# Nanobody substitutions against D-aminoacyl-tRNA deacylase

The target was D-aminoacyl-tRNA deacylase from Gammaproteobacteria: MKALLQRVTSAHVTVDQTMVSSIGSGVLVFLAVLKGDGPDQADWLANKIVRYRIFPSEDRPMDRSLVDIEGDALVVPQFTLAAQTARGNRPDFSQAMAPEEARDLFEYFVTSLRSIHPKVKVGSFQENMQVSLVNDGPVTIFLSREPAPVQE

The starting nanobody, numbered sequentially along its chain: QVKLEESGGGSVQAGGSLRLSCAASGHTGGIAMMGWFRQVPGKEREGVARIFVKGGYTWYADSVRDRFTISQDNAKNTVYLQMNSLKLEDTAIYYCTLLYERSIYSDDFFDVWGQGTQVTVSS

Backbone model:
Amino acid sequence: MKALLQRVTSAHVTVDQTMVSSIGSGVLVFLAVLKGDGPDQADWLANKIVRYRIFPSEDRPMDRSLVDIEGDALVVPQFTLAAQTARGNRPDFSQAMAPEEARDLFEYFVTSLRSIHPKVKVGSFQENMQVSLVNDGPVTIFLSREPAPVQE
Amino acid sequence: QVKLEESGGGSVQAGGSLRLSCAASGHTGGIAMMGWFRQVPGKEREGVARIFVKGGYTWYADSVRDRFTISQDNAKNTVYLQMNSLKLEDTAIYYCTLLYERSIYSDDFFDVWGQGTQVTVSS
């Protein structure tokens, strides 16, 4: 499972010119569900996201977590993070989980995240979204948790 | 409105087994998750087990992992909690809970709760 985190002063999601979700200071999370992902990957990423120290303190620029600042998270499904880019210029998303299965695990992830940090808003699943943000820093962090390889 | 009906509680000796059932009726469309919480009198409720009804994903509290199994009958909107190797510390009121999919995508997060069923484990 892959997540791209951006530290923001604000972010929002628009679908057909209608705002569906909005946050102030916090983190924007783009989430990709990959083939072979399960609850273990979702739980690990949820815990990591809320505890990863990317917010400033009085003394240090990257010292506090999302939980420490009581900040917002905006979670946006982003299967294009699954892109395999090593060969050619046409994106290959074959590692992305099929949409119906991906929705179920995405919903599991959101529930897991909310159980440890309640200030979570969500974009739309399987919609064309316009995502607006003000990256604060900038600070952008890539997180990945993959299942153990299946031996064959 | 949705209604949750719990059954299967009771008294059992330590090391024994019980099976709880929870049936959802009424407005059962769009259920994302069903699960179980428990409460010892004078303590806060704690999560026991959850199942996501479409994907079949399960979650267990560490205290019950490998002893309890949650399962579902999708045709009946019913979940089961098989409780094996029961301990004195498992004595509690067990509550069935339900979460709608729309609550996942909404600021108006809400859960539905059953009335609870007593489980008593004795030595």
């Amino acid at each position: 499972m892959k997540a791209l985190l951006q530290r923001v002063t604000s972010a929002h999601v628009t679908v057909d010119q209608t705002m569906v979700s909005s946050i102030g200071s916090g983190v924007l999370v783009f989430l990709a569900v990959l083939k072979g992902d399960g609850p273990d990957q979702a739980d690990w990423l949820a815990n990591k996201i809320v505890r990863y120290r990317i917010f400033p303190s009085e003394d240090r620029p990257m010292d506090r977590s999302l939980v420490d600042i009581e900040g917002d998270a905006l979670v946006v499904p982003q299967f294009t993070l699954a892109a395999q880019t090593a060969r050619g210029n046409r994106p290959d998303f074959s590692q992305a989980m099929a949409p119906e299965e991906a929705r179920d695990l995405f919903e599991y992830f959101v529930t897991s995240l909310r159980s440890i940090h309640p200030k979570v808003k969500v974009g739309s699943f399987q919609e064309n979204m316009q995502v607006s943000l003000v990256n604060d820093g900038p600070v952008t962090i890539f997180l990945s948790r993959e299942p153990a390889p299946v031996q064959e | 409105q949705v209604k949750l009906e719990e059954s299967g509680g009771g008294s059992v000796q330590a090391g024994g087994s019980l099976r709880l059932s929870c049936a959802a009726s009424g407005h059962t469309g769009g259920i994302a998750m069903m699960g179980w919480f428990r409460q010892v009198p004078g303590k806060e409720r704690e999560g026991v087990a959850r199942i996501f009804v479409k994907g079949g994903y399960t979650w267990y509290a560490d205290s019950v992992r490998d002893r309890f199994t949650i399962s579902q009958d999708n045709a009946k909107n019913t979940v089961y909690l098989q409780m094996n190797s029961l301990k004195l510390e498992d004595t509690a009121i067990y509550y069935c809970t339900l979460l709608y999919e729309r609550s996942i995508y909404s600021d108006d997060f809400f859960d539905v709760w059953g009335q609870g069923t007593q489980v008593t484990v004795s030595s």

All structures and binding outcomes here are computational predictions, and none was measured in an assay.

## Tyrosine 105 to asparagine

Predicted binding deteriorated sharply after the binder's tyrosine 105, in CDR3, was changed to asparagine. The tyrosine had packed against the target's Phe106, Glu107, Val122 and Phe125 and hydrogen-bonded to Glu107. The mutant had no reliable pose, perhaps because a short amide cannot cover that largely hydrophobic patch.

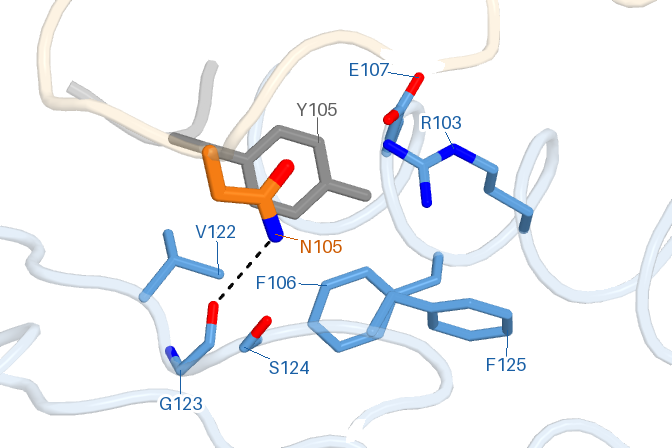
Tyrosine 105 (gray) to asparagine (orange), with target residues including Phe106, Glu107, Val122 and Phe125 in blue. Only one of the repeated predictions is pictured each time, with dashes for its possible hydrogen bonds; the discussion ignores those that don't recur across predictions.

## Isoleucine 104 to tryptophan

Were the binder to take on tryptophan in place of isoleucine 104, the predicted result would be a large loss of binding. This CDR3 isoleucine rested on Glu107 and Val110 of a target helix, and its backbone hydrogen-bonded to the target's Arg114. The mutant could not be placed confidently, suggesting too little room for an indole.

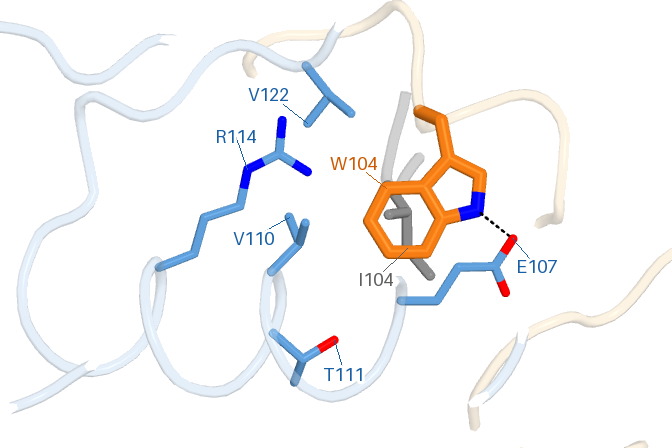
Isoleucine 104 to tryptophan, near the target's Glu107, Val110 and Arg114.

## Isoleucine 104 to phenylalanine and tyrosine 105 to isoleucine

Given isoleucine 104 to phenylalanine and tyrosine 105 to isoleucine, the mutant was expected to fall far short of the parent, the best design so far. No convincing complex emerged. Both positions stayed hydrophobic, so shape or the tyrosine's hydrogen bond probably mattered, though the blame could not be divided between the substitutions.

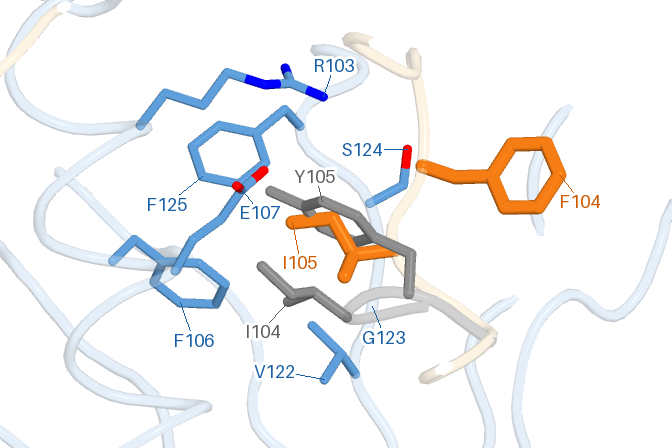
Tyrosine 105 to isoleucine and isoleucine 104 to phenylalanine, with the target's Phe106, Glu107, Val122 and Phe125.

## Phenylalanine 52 to tyrosine

In the phenylalanine 52 to tyrosine mutant, predicted recognition of the target was much poorer than in the parent. The CDR2 phenylalanine had lain against the target's Glu107, Tyr108 and Thr111. Tyrosine lost the last two, instead packing against and hydrogen-bonding to Asp104 and Glu107. Elsewhere, the binder's Met33 reached the target's Thr111, and its Lys54 formed a salt bridge with the target's Asp104. These gains make the drop hard to explain, although the lost ring packing may have outweighed them.

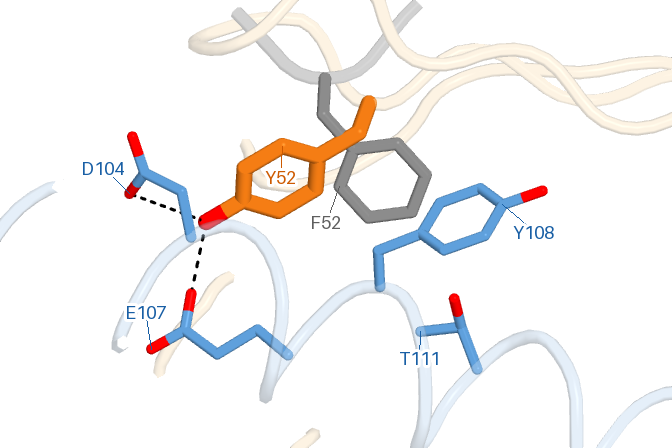
Phenylalanine 52 to tyrosine, among the target's Asp104, Glu107, Tyr108 and Thr111.

## Arginine 50 to serine and glutamate 101 to tyrosine

With arginine 50 changed to serine and glutamate 101 to tyrosine, the binder's computed affinity was far lower than the parent's. Arg50, in CDR2, had only grazed the target's Ser115, while Glu101, in CDR3, pressed against the like-charged Glu107 of the target. Removing that repulsion might have helped, but the mutant had no dependable pose, and either substitution could have been responsible.

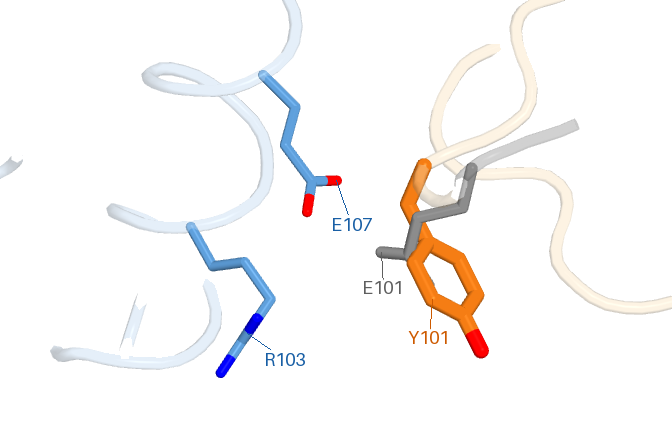
The binder's glutamate 101 to tyrosine, beside the target's Arg103 and Glu107.

## Isoleucine 104 to tyrosine

Modelled binding deteriorated severely after isoleucine 104 became tyrosine. No trustworthy pose replaced the one in which isoleucine met the target's Glu107, Val110 and Arg114. As with tryptophan, a broad ring seemed a poor substitute for a compact, branched side chain.

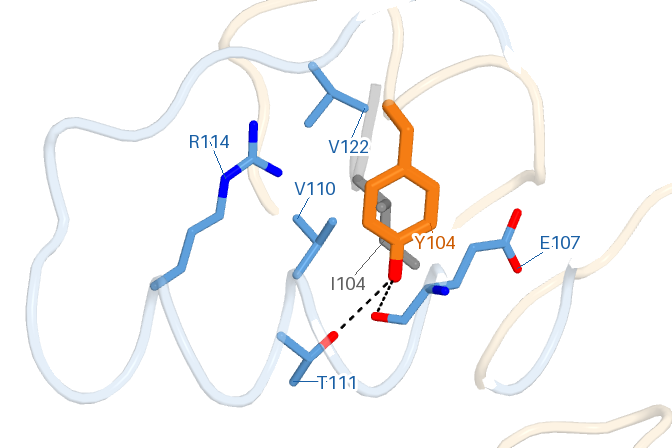
Isoleucine 104 to tyrosine, near the target's Glu107, Val110 and Arg114.

## Glutamate 101 to arginine

Changing the binder's glutamate 101 to arginine brought a predicted improvement in binding. Arginine still packed against the target's Glu107, but now formed salt bridges with both it and Asp104. Turning repulsion into attraction apparently outweighed the new proximity to the target's positively charged Arg103. This mutant became the parent.

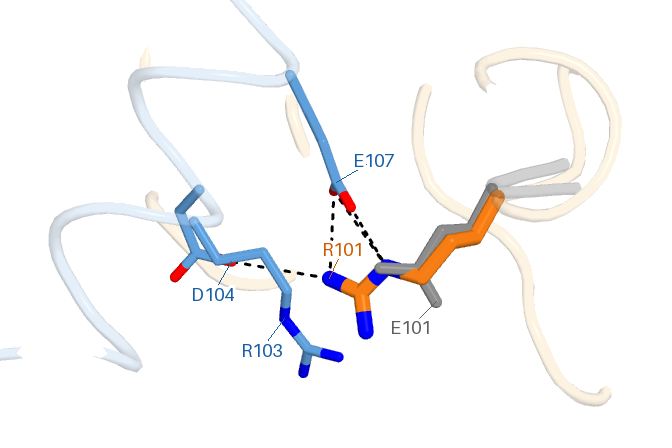
The binder's glutamate 101 to arginine, with the target's Arg103, Asp104 and Glu107.

## Tyrosine 105 to glutamine

Given tyrosine 105 to glutamine, the mutant was expected to bind far less well than the new parent. Tyrosine had kept its hydrogen bond to the target's Glu107 and its packing on Glu107, Val122 and Phe125. Glutamine, though longer than asparagine, also yielded no confident complex, which pointed to a need for the ring.

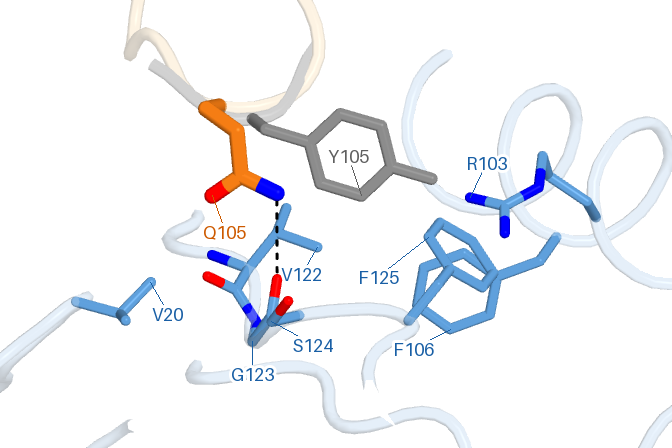
Tyrosine 105 to glutamine, near the target's Phe106, Val122 and Phe125.

## Isoleucine 104 to tryptophan, revisited

When isoleucine 104 to tryptophan was tried alongside Arg101, predicted recognition was much poorer than in the parent. Isoleucine now touched the target's Thr111 as well as Glu107 and Val110, and kept its backbone bond to Arg114. Tryptophan again left the pose uncertain, so the improved charge pairing nearby did not seem to compensate for its bulk.

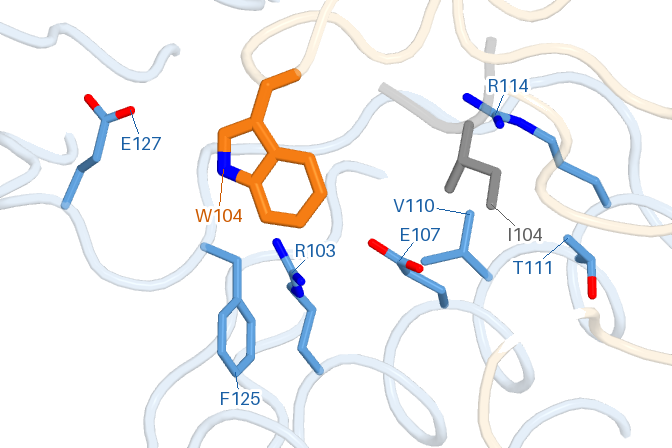
Isoleucine 104 to tryptophan, overlaid on the parent's pose near the target's Glu107, Val110, Thr111 and Arg114.

## Tyrosine 57 to lysine

The tyrosine 57 to lysine mutant had a far lower predicted affinity than the parent. This CDR2 tyrosine had spanned the target's Pro39, Asp104, Leu105 and Tyr108. The binder shifted to a different pose, in which lysine packed against the target's Glu101 and formed a salt bridge with it. One ion pair was seemingly a poor trade for a broad, mostly nonpolar contact.

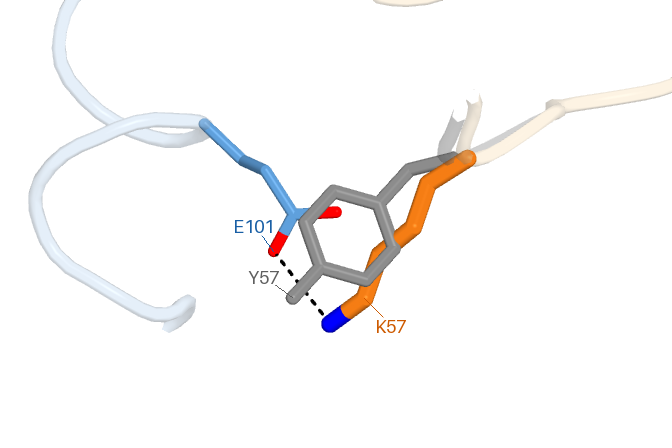
Tyrosine 57 to lysine beside the target's Glu101, with the parent laid onto the mutant's pose.

## Threonine 58 to isoleucine

Computed binding deteriorated greatly after threonine 58, in CDR2, was changed to isoleucine. Threonine had only brushed the target's Pro39 and Tyr108, yet the mutant could not be docked with confidence. Such slight contacts do not explain the loss, which might reflect an effect on the binder's own shape.

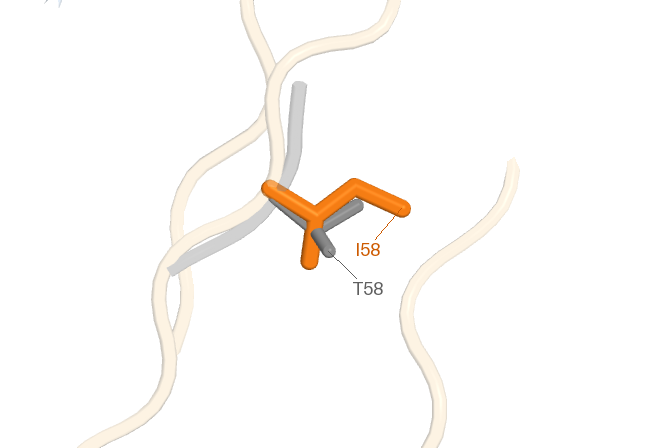
Threonine 58 to isoleucine, overlaid on the parent's pose, with no target residue near enough to draw.

## Isoleucine 104 to tyrosine, revisited

Were the Arg101 parent to take on isoleucine 104 to tyrosine, a large loss of binding would be expected. Once more, no reliable pose emerged. The space that isoleucine occupied against the target's Glu107, Val110 and Thr111 appeared unsuited to large rings in either background.

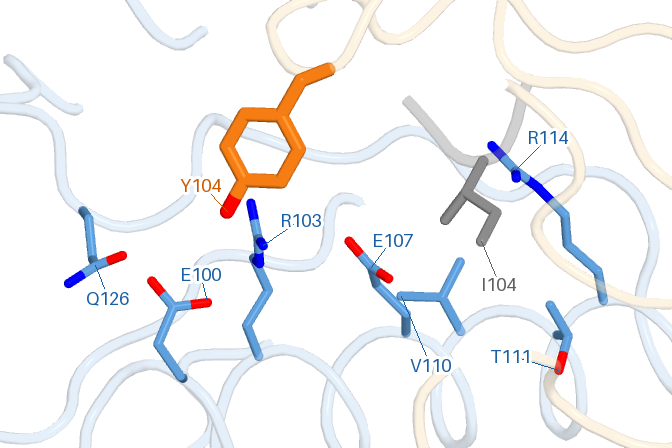
Isoleucine 104 to tyrosine, overlaid on the parent's pose near the target's Glu107, Val110, Thr111 and Arg114.

## Aspartate 107 to tryptophan

Given aspartate 107 to tryptophan, the binder was predicted to fall well short of the parent. This CDR3 aspartate had packed against Lys121, on a target strand, and formed a salt bridge with it. Tryptophan removed the charge and added bulk, and either could account for the lack of a confident pose.

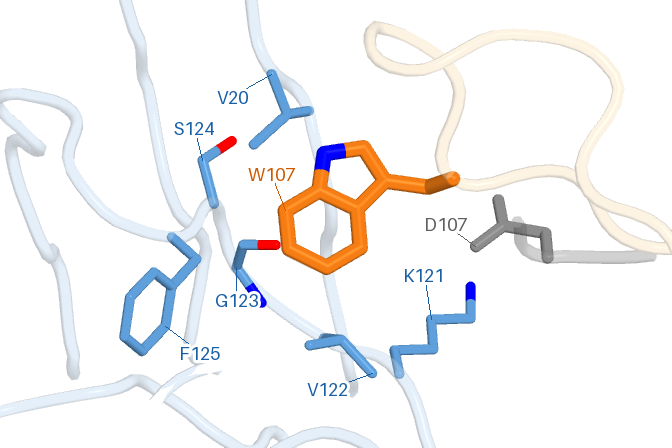
The binder's aspartate 107 to tryptophan, overlaid on the parent's pose near the target's Lys121 and Val122.

## Tyrosine 57 to threonine and threonine 58 to alanine

In the mutant combining tyrosine 57 to threonine with threonine 58 to alanine, predicted recognition was poorer than in the parent. The pose changed: Thr57 merely skimmed the target's Glu101, and Ala58 made no lasting contact. Losing the ring's hold on the target's Pro39, Asp104, Leu105 and Tyr108 would fit the lysine result, but neither substitution was tested alone.

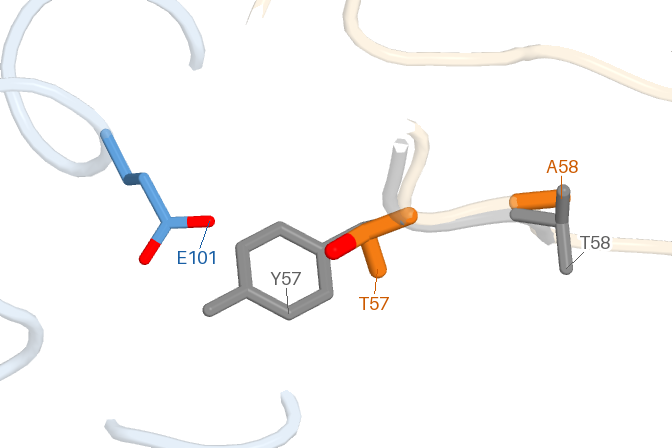
Tyrosine 57 to threonine and threonine 58 to alanine near the target's Glu101, with the parent laid onto the mutant's pose.

## Phenylalanine 52 to isoleucine and phenylalanine 109 to tyrosine

With phenylalanine 52 changed to isoleucine and phenylalanine 109 to tyrosine, modelled affinity was much lower than the parent's. Phe52 had covered the target's Glu107, Tyr108 and Thr111, while Phe109, in CDR3, leaned on the target's Arg114. The mutant had no credible pose. Either the missing ring or the added hydroxyl could have disturbed that packing.

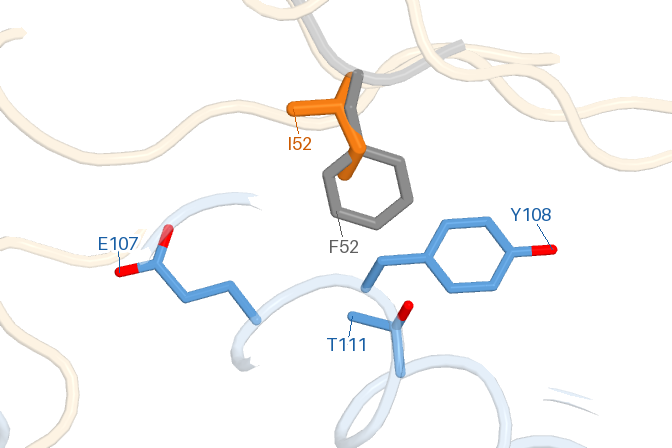
Phenylalanine 52 to isoleucine, overlaid on the parent's pose by the target's Glu107, Tyr108 and Thr111.

## Glycine 55 to arginine

Predicted binding improved after glycine 55, in CDR2, was changed to arginine. In the parent, glycine had scarcely reached the target's Asp104. Arginine packed against the target's Glu101 and Asp104 and formed a salt bridge with the latter, which the binder's Lys54 now also packed against and paired with.

The binder's Trp59 lost its packing on the target's Tyr108, and its Asp107 no longer packed on the target's Lys121. Better charge pairing at the acidic end of the helix probably outweighed those losses. The mutant, carrying Arg55 and Arg101, became the parent.

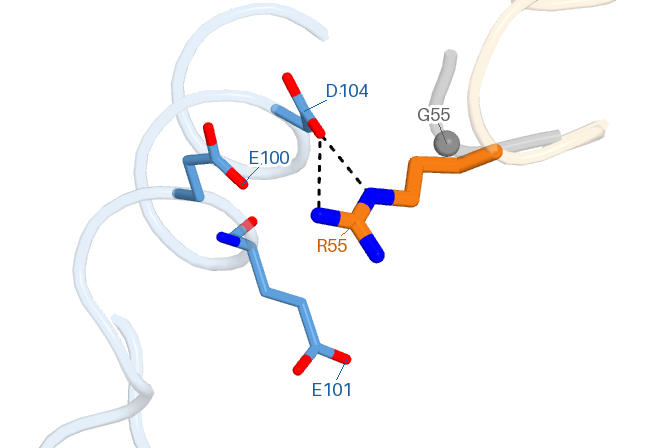
Glycine 55 to arginine, facing the target's Glu100, Glu101 and Asp104.

## Isoleucine 104 to glutamate

Changing isoleucine 104 to glutamate brought a large predicted loss of binding, and no pose could be assigned confidently. In the parent's arrangement, the carboxylate would replace nonpolar packing on the target's Val110 and Thr111 and sit beside its acidic Glu107. Together with the aromatic substitutions, this suggested that the position needed both modest size and hydrophobicity.

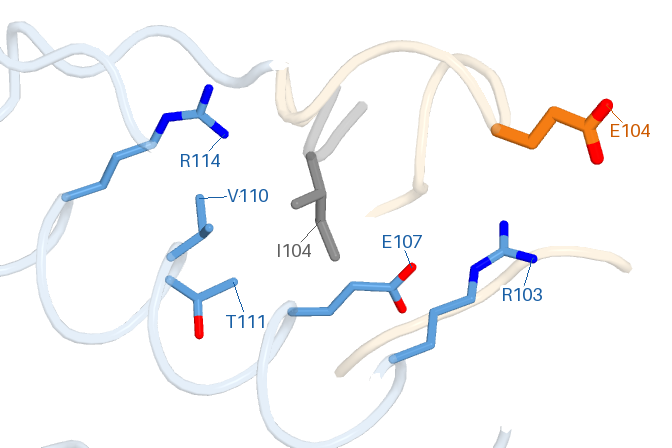
Isoleucine 104 to glutamate, overlaid on the parent's pose near the target's Glu107, Val110, Thr111 and Arg114.

## Methionine 33 to phenylalanine and tyrosine 57 to tryptophan

Given methionine 33 to phenylalanine and tyrosine 57 to tryptophan, the mutant was expected to surpass the parent in binding. Met33, in CDR1, had made no steady contact, whereas phenylalanine packed against the target's Tyr108 and Thr111. Tryptophan kept the tyrosine's contacts with the target's Pro39, Leu105 and Tyr108 and added Asp104.

Meanwhile, the binder's Phe52 left the target's Glu107, Tyr108 and Thr111 for Asp104, so Phe33 seemed to take over part of its role. Fuller aromatic coverage of the helix may explain the gain, though neither substitution could be credited alone. Both were kept.

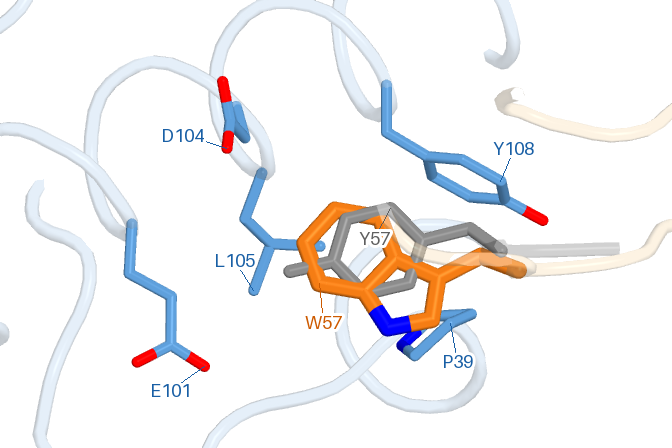
Tyrosine 57 to tryptophan, against the target's Pro39, Asp104, Leu105 and Tyr108.

## The resulting design

The best design combined methionine 33 to phenylalanine, glycine 55 to arginine, tyrosine 57 to tryptophan and glutamate 101 to arginine. It was predicted to bind far better than the starting nanobody, with a confidently modelled interface.

Its sequence was: QVKLEESGGGSVQAGGSLRLSCAASGHTGGIAFMGWFRQVPGKEREGVARIFVKRGWTWYADSVRDRFTISQDNAKNTVYLQMNSLKLEDTAIYYCTLLYRRSIYSDDFFDVWGQGTQVTVSS

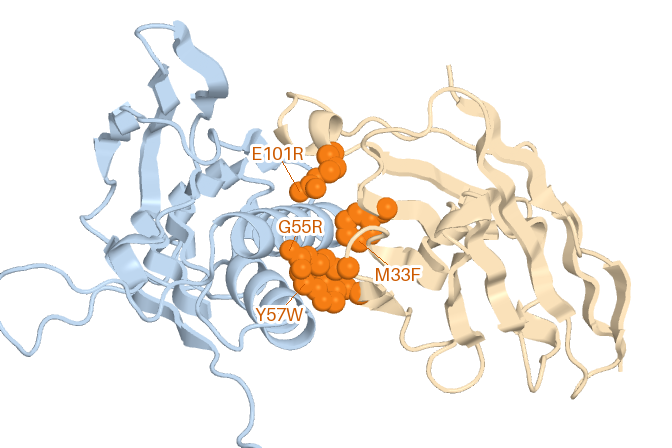
The whole final complex, with the target in pale blue, the binder in pale orange and the substituted side chains as orange spheres.

## What this target wants from a binder

The predictions favored positive charge facing the acidic residues of the target helix that runs from Glu100 to Ser115. The binder's Arg101 paired with the target's Asp104 and Glu107, Arg55 with Asp104, and Lys54 with Glu100 and Asp104. At the target's Lys121 the need was reversed, and the binder's Asp107 supplied the negative partner.

They also favored aromatic rings over the nonpolar surface: binder Trp57 across the target's Pro39, Leu105 and Tyr108, Phe33 on Tyr108 and Thr111, and Tyr105 on Val122 and Phe125, with a hydrogen bond to Glu107. Binder position 104 suited a compact, hydrophobic isoleucine against the target's Val110. The target's Arg114 was held by backbone hydrogen bonds from the binder's Ile104 and Ser106 and by packing from its Phe109.

Within the binder, the predictions argued against large rings or an acid at 104, losing the ring at 57 or 105, and tryptophan at 107. Even the modest changes to tyrosine at 52 and isoleucine at 58 fared badly. New salt bridges looked most useful where they relieved a repulsion or filled an unused position while preserving the main aromatic packing.